Target, a YugN-like family protein: MIIENTGLNGVQSELFHLDESAEKLGFVRWQWEYYRATYDLKLEDKATNSEYFLRINTRAVEGKLESPHAVLAIEAVYIGRATFPHGMEYESPVPQPILNTATQRLQQLKQLLD

Starting antibody Fv (heavy chain H:, light chain L:, each numbered sequentially; target residues unprefixed): VH: QVQLQESGPGLVKPSETLSLTCTVSGFSISDNSFHWVRQAPGKGLEWLGVISSDGTDSYNTPFTSRLTISVDTSKNQFSLKLSSVTAADTAVYYCARRGDLALDHWGQGTLVTVSS VL: EIVLTQSPDFQSVTPKEKVTITCRASQSIGSNLHWYQQKPDQSPKLLIKHGSKLESGIPSRFSGSGSGTDFTLTINSLEAEDAATYYCQQSKYWPPTFGQGTKLEIK

Predicted complex (target, then binder):
């Protein structure tokens, strides 16, 4: 599902600062090209033995992701259930404890990017 | 000393393309990004877009269909083209360099008037 | 898009006095606010970045404060050369946006 009203959509940051802030909160950056990256946080629900990914999509608005001074803008934040082998699906409901954790991490990220 | 200098025609007819060049001196434009900002007479500042020395460009939403920013690293220059202009595009146009997410160096500005 | 609202739009000021200009963001931008001075018929000049960091070469009578949504530019002991229009600009959210400006004139 797309997580709306996070205050993160449109936030821009230099790559080095976004990487440092996101890593502090447990996100891992994935990059498929020079101008786009996602920041993924794996969340486990022990009650159902299921995994979820909190994913932050970004786009370079200045420079390329090989430069620490490139500027990335956040486009969207979404969360979904992890699927074998490396996918994510959005049809399963996200447990409320997982959503609460995701919201807390997003608020912490927003503060670190202040 | 870092200097930016805008140049181009001061008068452009409606529906035509406004074309400006920013010449950079006192440093190489490598590893830098450069912004275009305009100011209508008696009005505030409006951000138009940015280009990096590697050619990566981004535009403010109202201008995505009409605005092109480009760079020529061999000449230490970058340029702006705004198509289909109207009287609303009459402004002083500035080029500026970004440092630390702020615009720390500005050109002198050049007035472009859109008139028949 | 972030709207920056400056106050006042215009102020007539006396040399040697303390002058305060405010900038309010439509939502929190942390400390990602920059102040520019534009003297008549000149380009803008960066004064303060990131809310409170004075740019090199700018006189110490200029200072900035605030975070979140409310920011202040202060000119302690105004000089005649400070007659200009002052703009705030935010860099937290793409695209960058400017306040509408505050014009200072000498009495």
């Amino acid at each position: 599902m797309i997580i709306e009203n996070t205050g993160l959509n449109g936030v821009q940051s230099e790559l080095f600062h976004l990487d440092e802030s996101a890593e502090k909160l447990g996100f891992v950056r994935w990059q498929w090209e020079y101008y786009r990256a996602t920041y993924d946080l794996k969340l486990e629900d022990k009650a159902t033995n299921s995994e979820y990914f909190l994913r932050i999509n970004t786009r370079a608005v200045e420079g390329k992701l090989e430069s620490p001074h490139a500027v990335l803008a956040i486009e969207a934040v979404y969360i979904g259930r992890a699927t074998f082998p490396h996918g994510m699906e959005y049809e399963s409901p996200v447990p409320q404890p997982i959503l609460n954790t995701a919201t807390q991490r997003l608020q912490q990220l927003k503060q670190l990017l202040d | 000393q870092v200097q930016l200098q805008e140049s181009g025609p001061g008068l452009v007819k409606p529906s035509e393309t406004l074309s400006l060049t920013c010449t950079v001196s006192g440093f190489s434009i490598s590893d830098n990004s450069f912004h275009w900002v305009r100011q209508a007479p008696g009005k505030g500042l409006e951000w138009l877009g940015v280009i990096s020395s590697d050619g990566t460009d981004s535009y403010n939403t109202p201008f995505t269909s009409r605005l092109t920013i480009s760079v020529d690293t061999s000449k230490n220059q970058f340029s702006l083209k705004l198509s289909s202009v109207t009287a609303a595009d009459t402004a002083v146009y500035y080029c500026a360099r970004r440092g630390d997410l702020a615009l720390d160096h500005w050109g002198q500005g050049t007035l472009v008037t859109v008139s028949s | 898009e972030i709207v920056l609202t400056q106050s006042p739009d215009f102020q007539s000021v006396t040399p040697k006095e303390k002058v305060t200009i405010t900038c309010r963001a439509s939502q929190s931008i942390g400390s990602n606010l920059h102040w520019y001075q534009q003297k008549p018929d000149q380009s803008p000049k960066l004064l303060i970045k990131h809310g409170s960091k004075l740019e090199s070469g700018i006189p110490s009578r200029f200072s900035g404060s605030g975070s979140g949504t409310d920011f202040t530019l202060t000119i302690n002991s105004l000089e005649a050369e400070d007659a200009a229009t002052y703009y705030c600009q935010q860099s937290k959210y793409w695209p960058p946006t400017f306040g509408q400006g505050t014009k200072l004139e000498i009495k």

All structures and binding effects described here were predicted by a model, and none was measured.

## Design 1: L:G30H

L:Gly30, which only grazed Asp114 from CDR-L1, became histidine. Our model estimated that the mutation diminished binding, so the starting design remained the baseline. The histidine rested against Asp114, but L:Trp94 lost its packing with Gln12, suggesting that the added bulk shifted the interface.

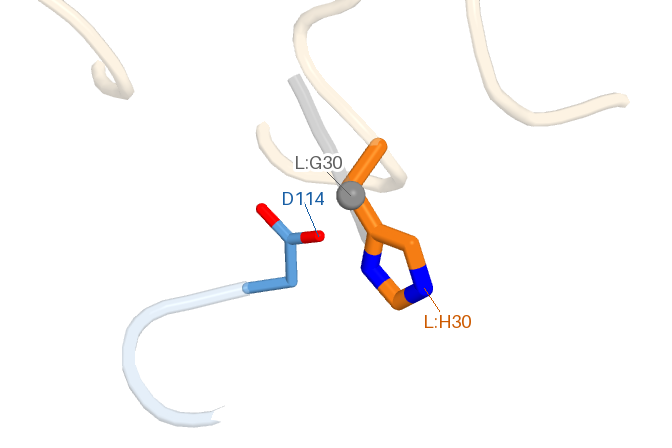
L:G30H beside Asp114, with the old side chain gray, the new one orange and target residues blue. The close-ups each come from a single predicted structure, whose polar contacts are dashed; the description keeps to bonds found in a majority of the models.

## Design 2: H:R98N, L:K92Q

In CDR-H3, H:Arg98 formed salt bridges with Glu14 and Glu62 and hydrogen-bonded to the His69 backbone. In CDR-L3, L:Lys92 touched Val11, paired with Asp114 and bonded to the backbones of Gln12, Lys110 and Leu113. The predicted affinity with asparagine and glutamine in their places trailed the baseline's by far. No reliable pose emerged. Lost salt bridges were a plausible cause, though neither mutation was isolated.

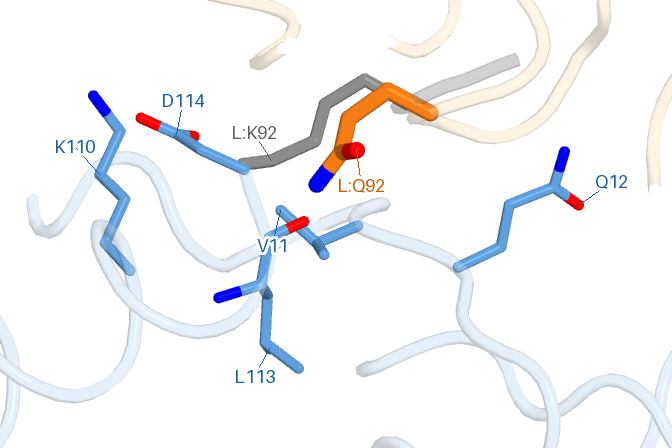
L:K92Q overlaid on the baseline pose, near Val11, Gln12 and Asp114.

## Design 3: H:S58Q, H:R98K

Glutamine replaced H:Ser58, a CDR-H2 residue bonded to the Val61 backbone, and lysine replaced the glutamate-bridging H:Arg98. Checked in silico, the pair looked like a severe downgrade. The binder could not be placed confidently. Positive charge alone may not have sufficed at H:98, although the glutamine could also have been responsible.

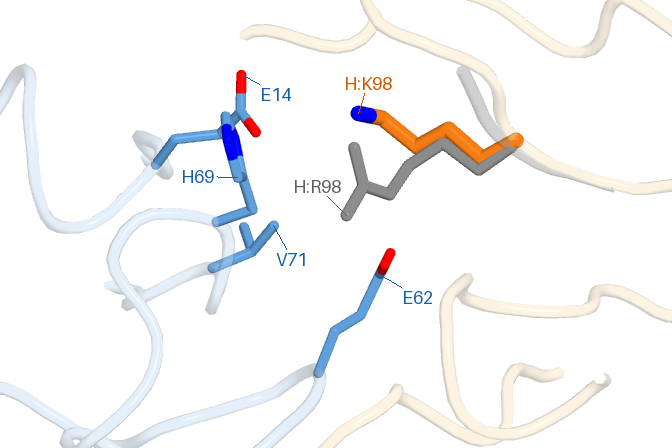
H:R98K overlaid on the baseline pose, near Glu14, Glu62 and His69.

## Design 4: H:L101M

H:Leu101 in CDR-H3 scarcely reached Glu14 and Val71. Here methionine raised predicted binding and entered the baseline. It packed against Gln12, Glu14 and Val71, probably because its longer, flexible side chain covered surface that branched leucine could not.

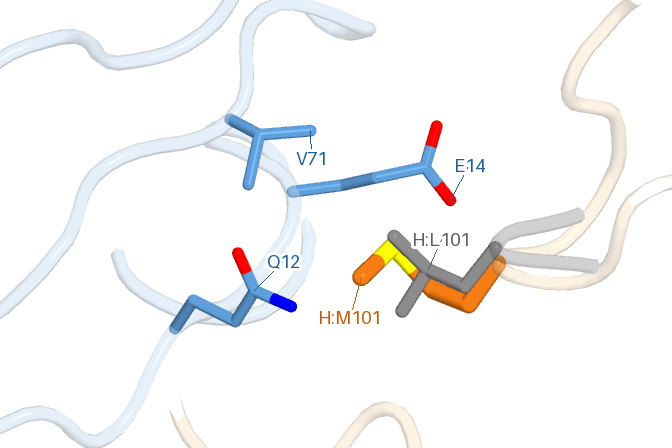
H:L101M with Gln12, Glu14 and Val71.

## Design 5: H:R98H

Histidine replaced H:Arg98, the partner of Glu14, Glu62 and His69. The variant was dropped, being predicted to bind far worse. Its pose was uncertain. Shorter and mostly neutral, histidine was unlikely to span both glutamates.

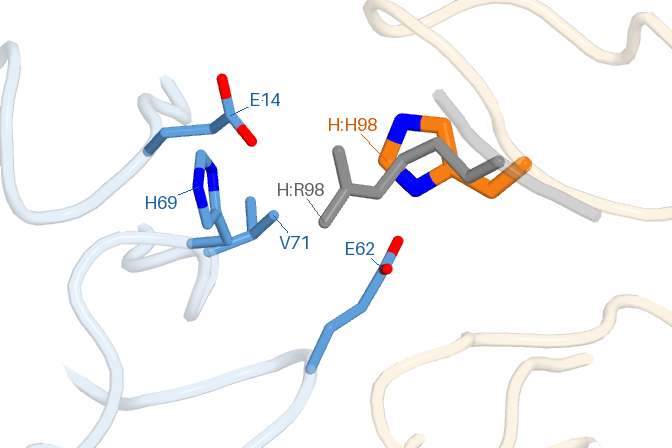
H:R98H with Glu14, Glu62 and His69.

## Design 6: H:D31S

H:Asp31 in CDR-H1 had no persistent target contact. After mutation to serine, the computed affinity was about the same, and aspartate was retained. Serine made no lasting contact either, suggesting a peripheral position.

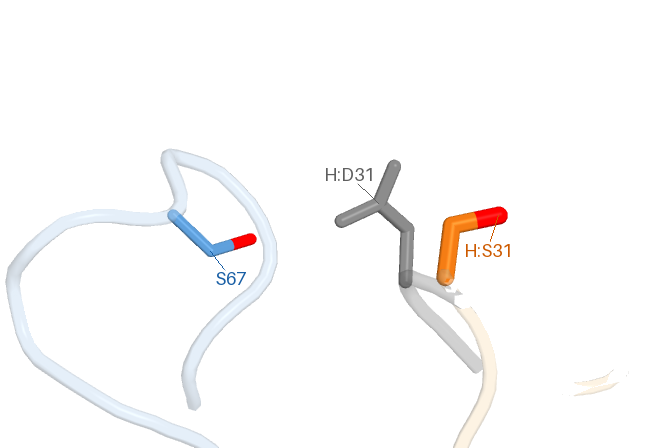
H:D31S with the target's Ser67.

## Design 7: H:R98N

Asparagine replaced H:Arg98 between Glu14 and Glu62, this time as a single mutation. Our model estimated that it greatly diminished binding, and gave no dependable pose. This mutation alone therefore sufficed for a loss like that of design 2, presumably because a short, neutral amide cannot form salt bridges.

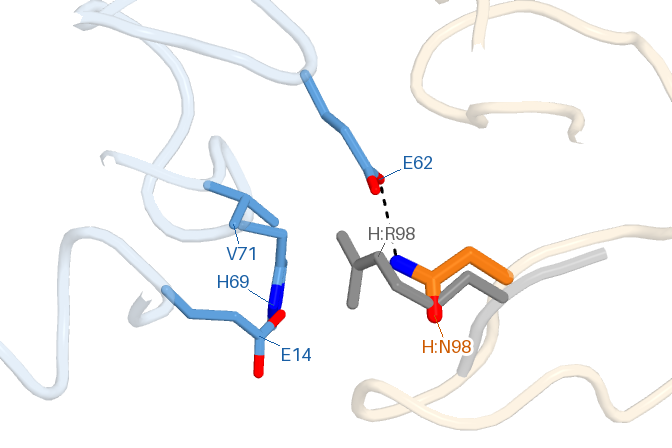
H:R98N with Glu14, Glu62 and His69.

## Design 8: H:S33K, H:R98Y

Two partners of Glu62 changed: the hydrogen-bonding H:Ser33 in CDR-H1 became lysine, and H:Arg98 became tyrosine. The modelled affinity fell far short of the baseline's. No trustworthy pose was obtained. The new lysine apparently could not compensate for the missing arginine, and may itself have crowded the site.

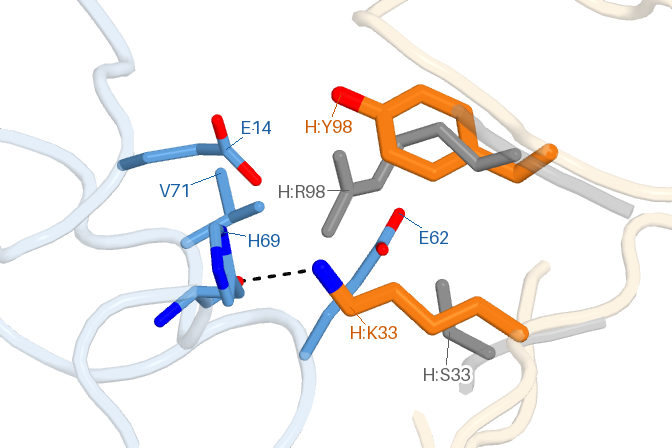
H:R98Y and H:S33K with Glu14, Glu62 and His69.

## Design 9: H:S33D, H:T56S

Aspartate replaced H:Ser33 beside Glu62, and serine replaced H:Thr56, which lay against Tyr35 and Gly63 from CDR-H2. In silico, this looked like a downgrade and was not kept. H:Asp33 traded the hydrogen bond to Glu62 for a close pairing of negative charges. H:Ser56 kept threonine's bond to the Gly63 backbone but packed only against Tyr35. Repulsion, reduced packing or both could have contributed.

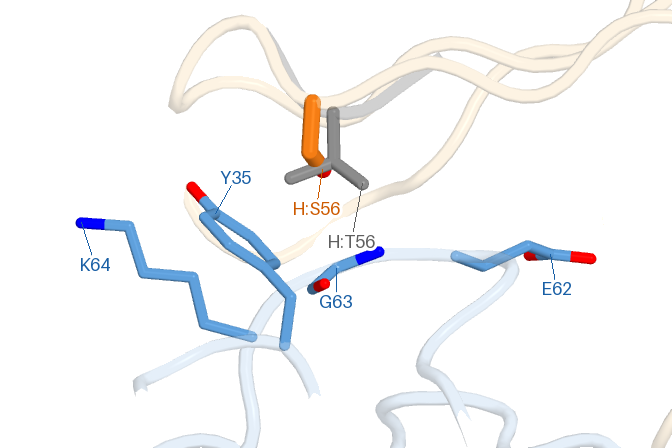
H:T56S with Tyr35, Glu62, Gly63 and Lys64.

## Design 10: H:T56V

H:Thr56 touched Tyr35 and Gly63 and hydrogen-bonded to the latter's backbone. Here valine raised computed binding and joined the baseline. The hydrogen bond disappeared, but packing extended to Glu62 and Lys64, suggesting that nonpolar contact mattered more here than a hydroxyl.

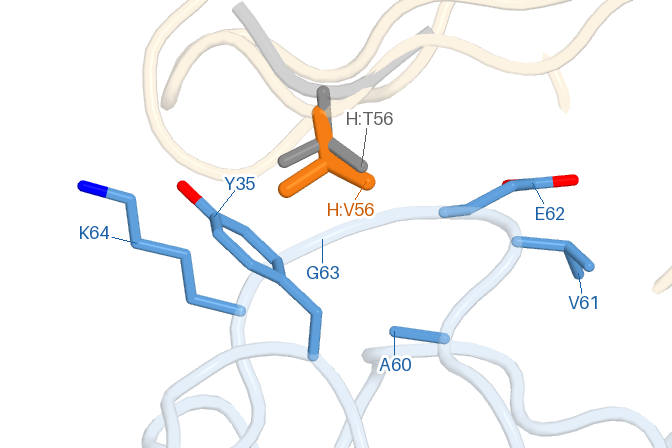
H:T56V with Tyr35 and Ala60 through Lys64.

## Design 11: H:A102V, L:K92L

H:Ala102 in CDR-H3, lacking stable target contacts, became valine, while L:Lys92, which engaged Val11, Gln12 and the target's C-terminal end, became leucine. The variant was kept, being predicted to bind better. Leucine preserved the Val11 packing and Gln12 backbone bond but gave up Lys110, Leu113 and Asp114. Neighboring L:Tyr93 gained packing against Gly7, and H:Val102 stayed out of steady contact. Leucine may have suited nonpolar Val11, or valine may have steadied CDR-H3; their effects were not separated.

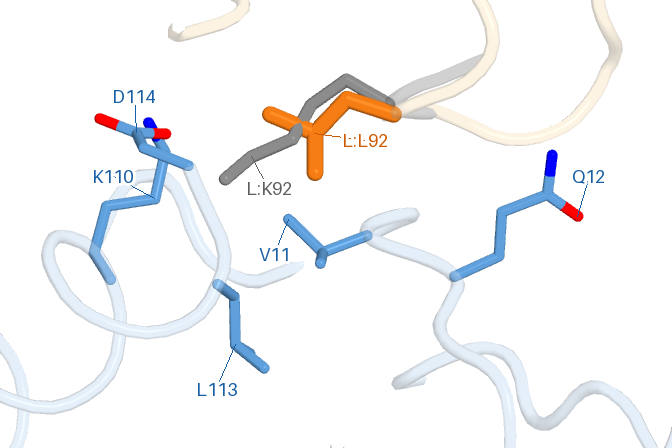
L:K92L with Val11, Gln12, Lys110, Leu113 and Asp114.

## Design 12: H:V56T, L:L92R

H:Val56, against Tyr35 and Glu62 through Lys64, reverted to threonine, and L:Leu92, against Val11, became arginine. After these mutations, the predicted affinity was lower, and the baseline stood. Threonine touched only Gly63. Arginine lost Val11 but bonded to the Lys110 and Leu113 backbones, while L:Ser31 gained bonds to Asp114. The added polar contacts apparently did not repay the lost packing.

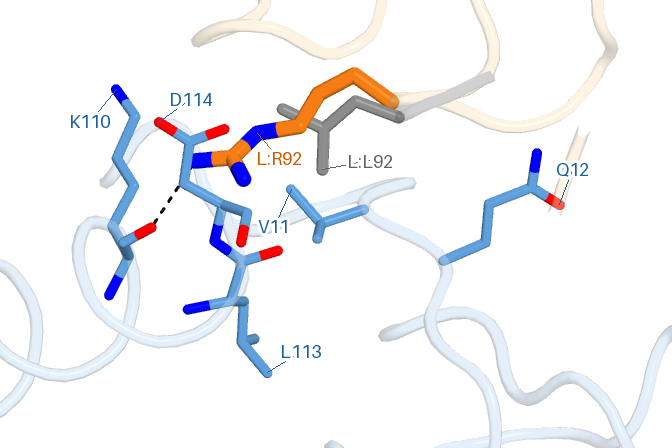
L:L92R with Val11, Gln12, Lys110, Leu113 and Asp114.

## Design 13: L:N32K

L:Asn32 in CDR-L1 lightly brushed Leu113 and Asp114. Checked in silico, lysine made little difference and was not adopted. It packed against Asp114 and bonded to its backbone, so the contacts did not explain the lack of gain.

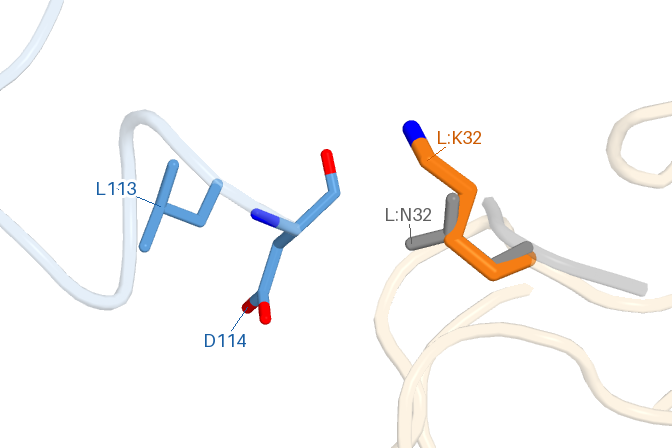
L:N32K with Leu113 and Asp114.

## Design 14: H:R98M, L:Y93T

Methionine replaced the salt-bridging H:Arg98, and threonine replaced L:Tyr93, which covered Gly7 and Asn9 through Val11 from CDR-L3. Here the pair sharply lowered predicted binding, leaving the pose unresolved. Losing arginine could have sufficed, so the cost of removing the aromatic ring remained unknown.

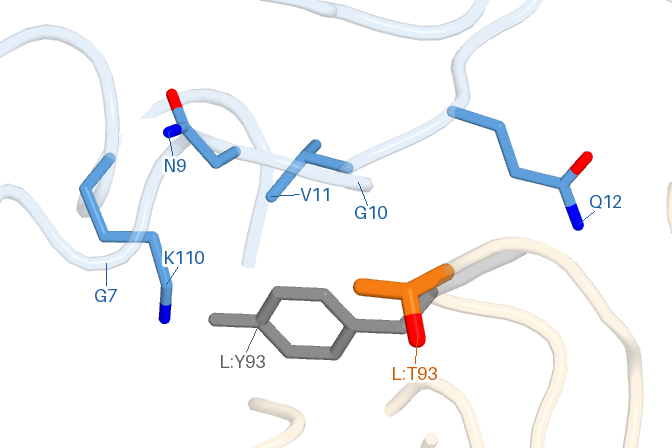
L:Y93T overlaid on the baseline pose, near Gly7, Asn9, Gly10 and Val11.

## Design 15: H:S58Y, H:G99V

H:Ser58, which contacted only Val61, became tyrosine, and H:Gly99 in CDR-H3, without consistent target contact, became valine. The variant was carried forward, being modelled to bind better. Tyrosine lay along Ala60 through Gly63 and bonded to the Gly63 backbone, while H:Val99 gained no contact. H:Ser33 gained packing against Glu62, but H:Ser52 and H:Asp54 lost their hold on the Gly63–Lys64 loop. Broader aromatic packing was a likely contributor, although valine may also have stiffened CDR-H3.

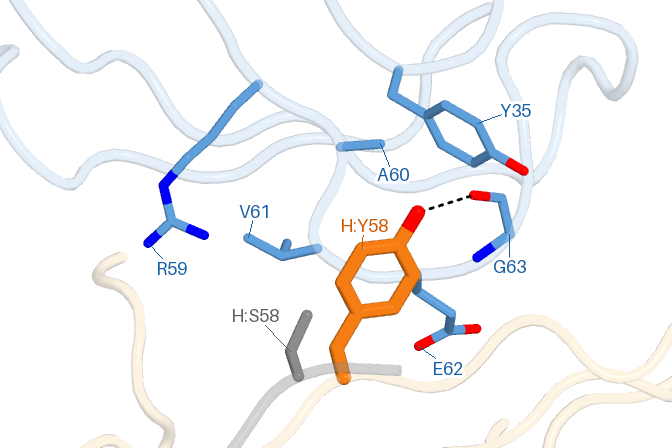
H:S58Y with Tyr35 and Arg59 through Gly63.

## Final design and target preferences

The best design combined H:T56V, H:S58Y, H:G99V, H:L101M, H:A102V and L:K92L. It had a confidently modelled interface and was predicted to bind far better than the start.

Final sequence: VH: QVQLQESGPGLVKPSETLSLTCTVSGFSISDNSFHWVRQAPGKGLEWLGVISSDGVDYYNTPFTSRLTISVDTSKNQFSLKLSSVTAADTAVYYCARRVDMVLDHWGQGTLVTVSS VL: EIVLTQSPDFQSVTPKEKVTITCRASQSIGSNLHWYQQKPDQSPKLLIKHGSKLESGIPSRFSGSGSGTDFTLTINSLEAEDAATYYCQQSLYWPPTFGQGTKLEIK

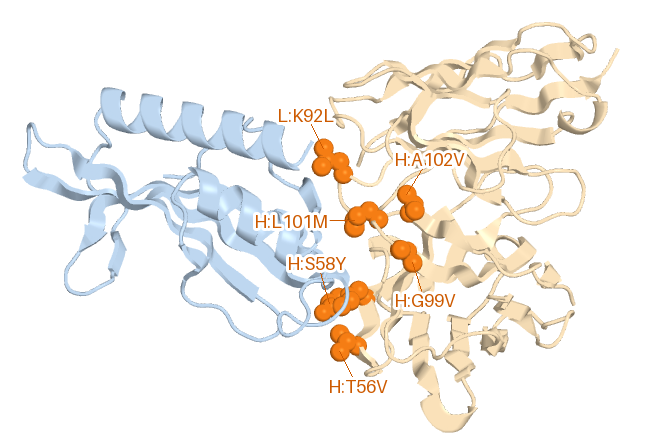
The final complex, with the target pale blue, the binder pale orange and mutated side chains as orange spheres.

The predictions favored arginine at H:98 bridging Glu14 and Glu62, with H:Ser33 and H:His35 also bonding to Glu62. Around this polar center they favored packing, from flexible methionine at H:101 and nonpolar valine at H:56. Tyrosine at H:58 and leucine at L:92 fitted that pattern, though each arrived with a second mutation. CDR-L3 held Gly10 and Gln12 through backbone hydrogen bonds, supported by aromatic L:Tyr93 and L:Trp94.

The predictions argued against replacing H:Arg98, against histidine at L:30 and, less certainly, against charge at H:33. Designs that added polar contacts to the target's C-terminal end brought no computed gain.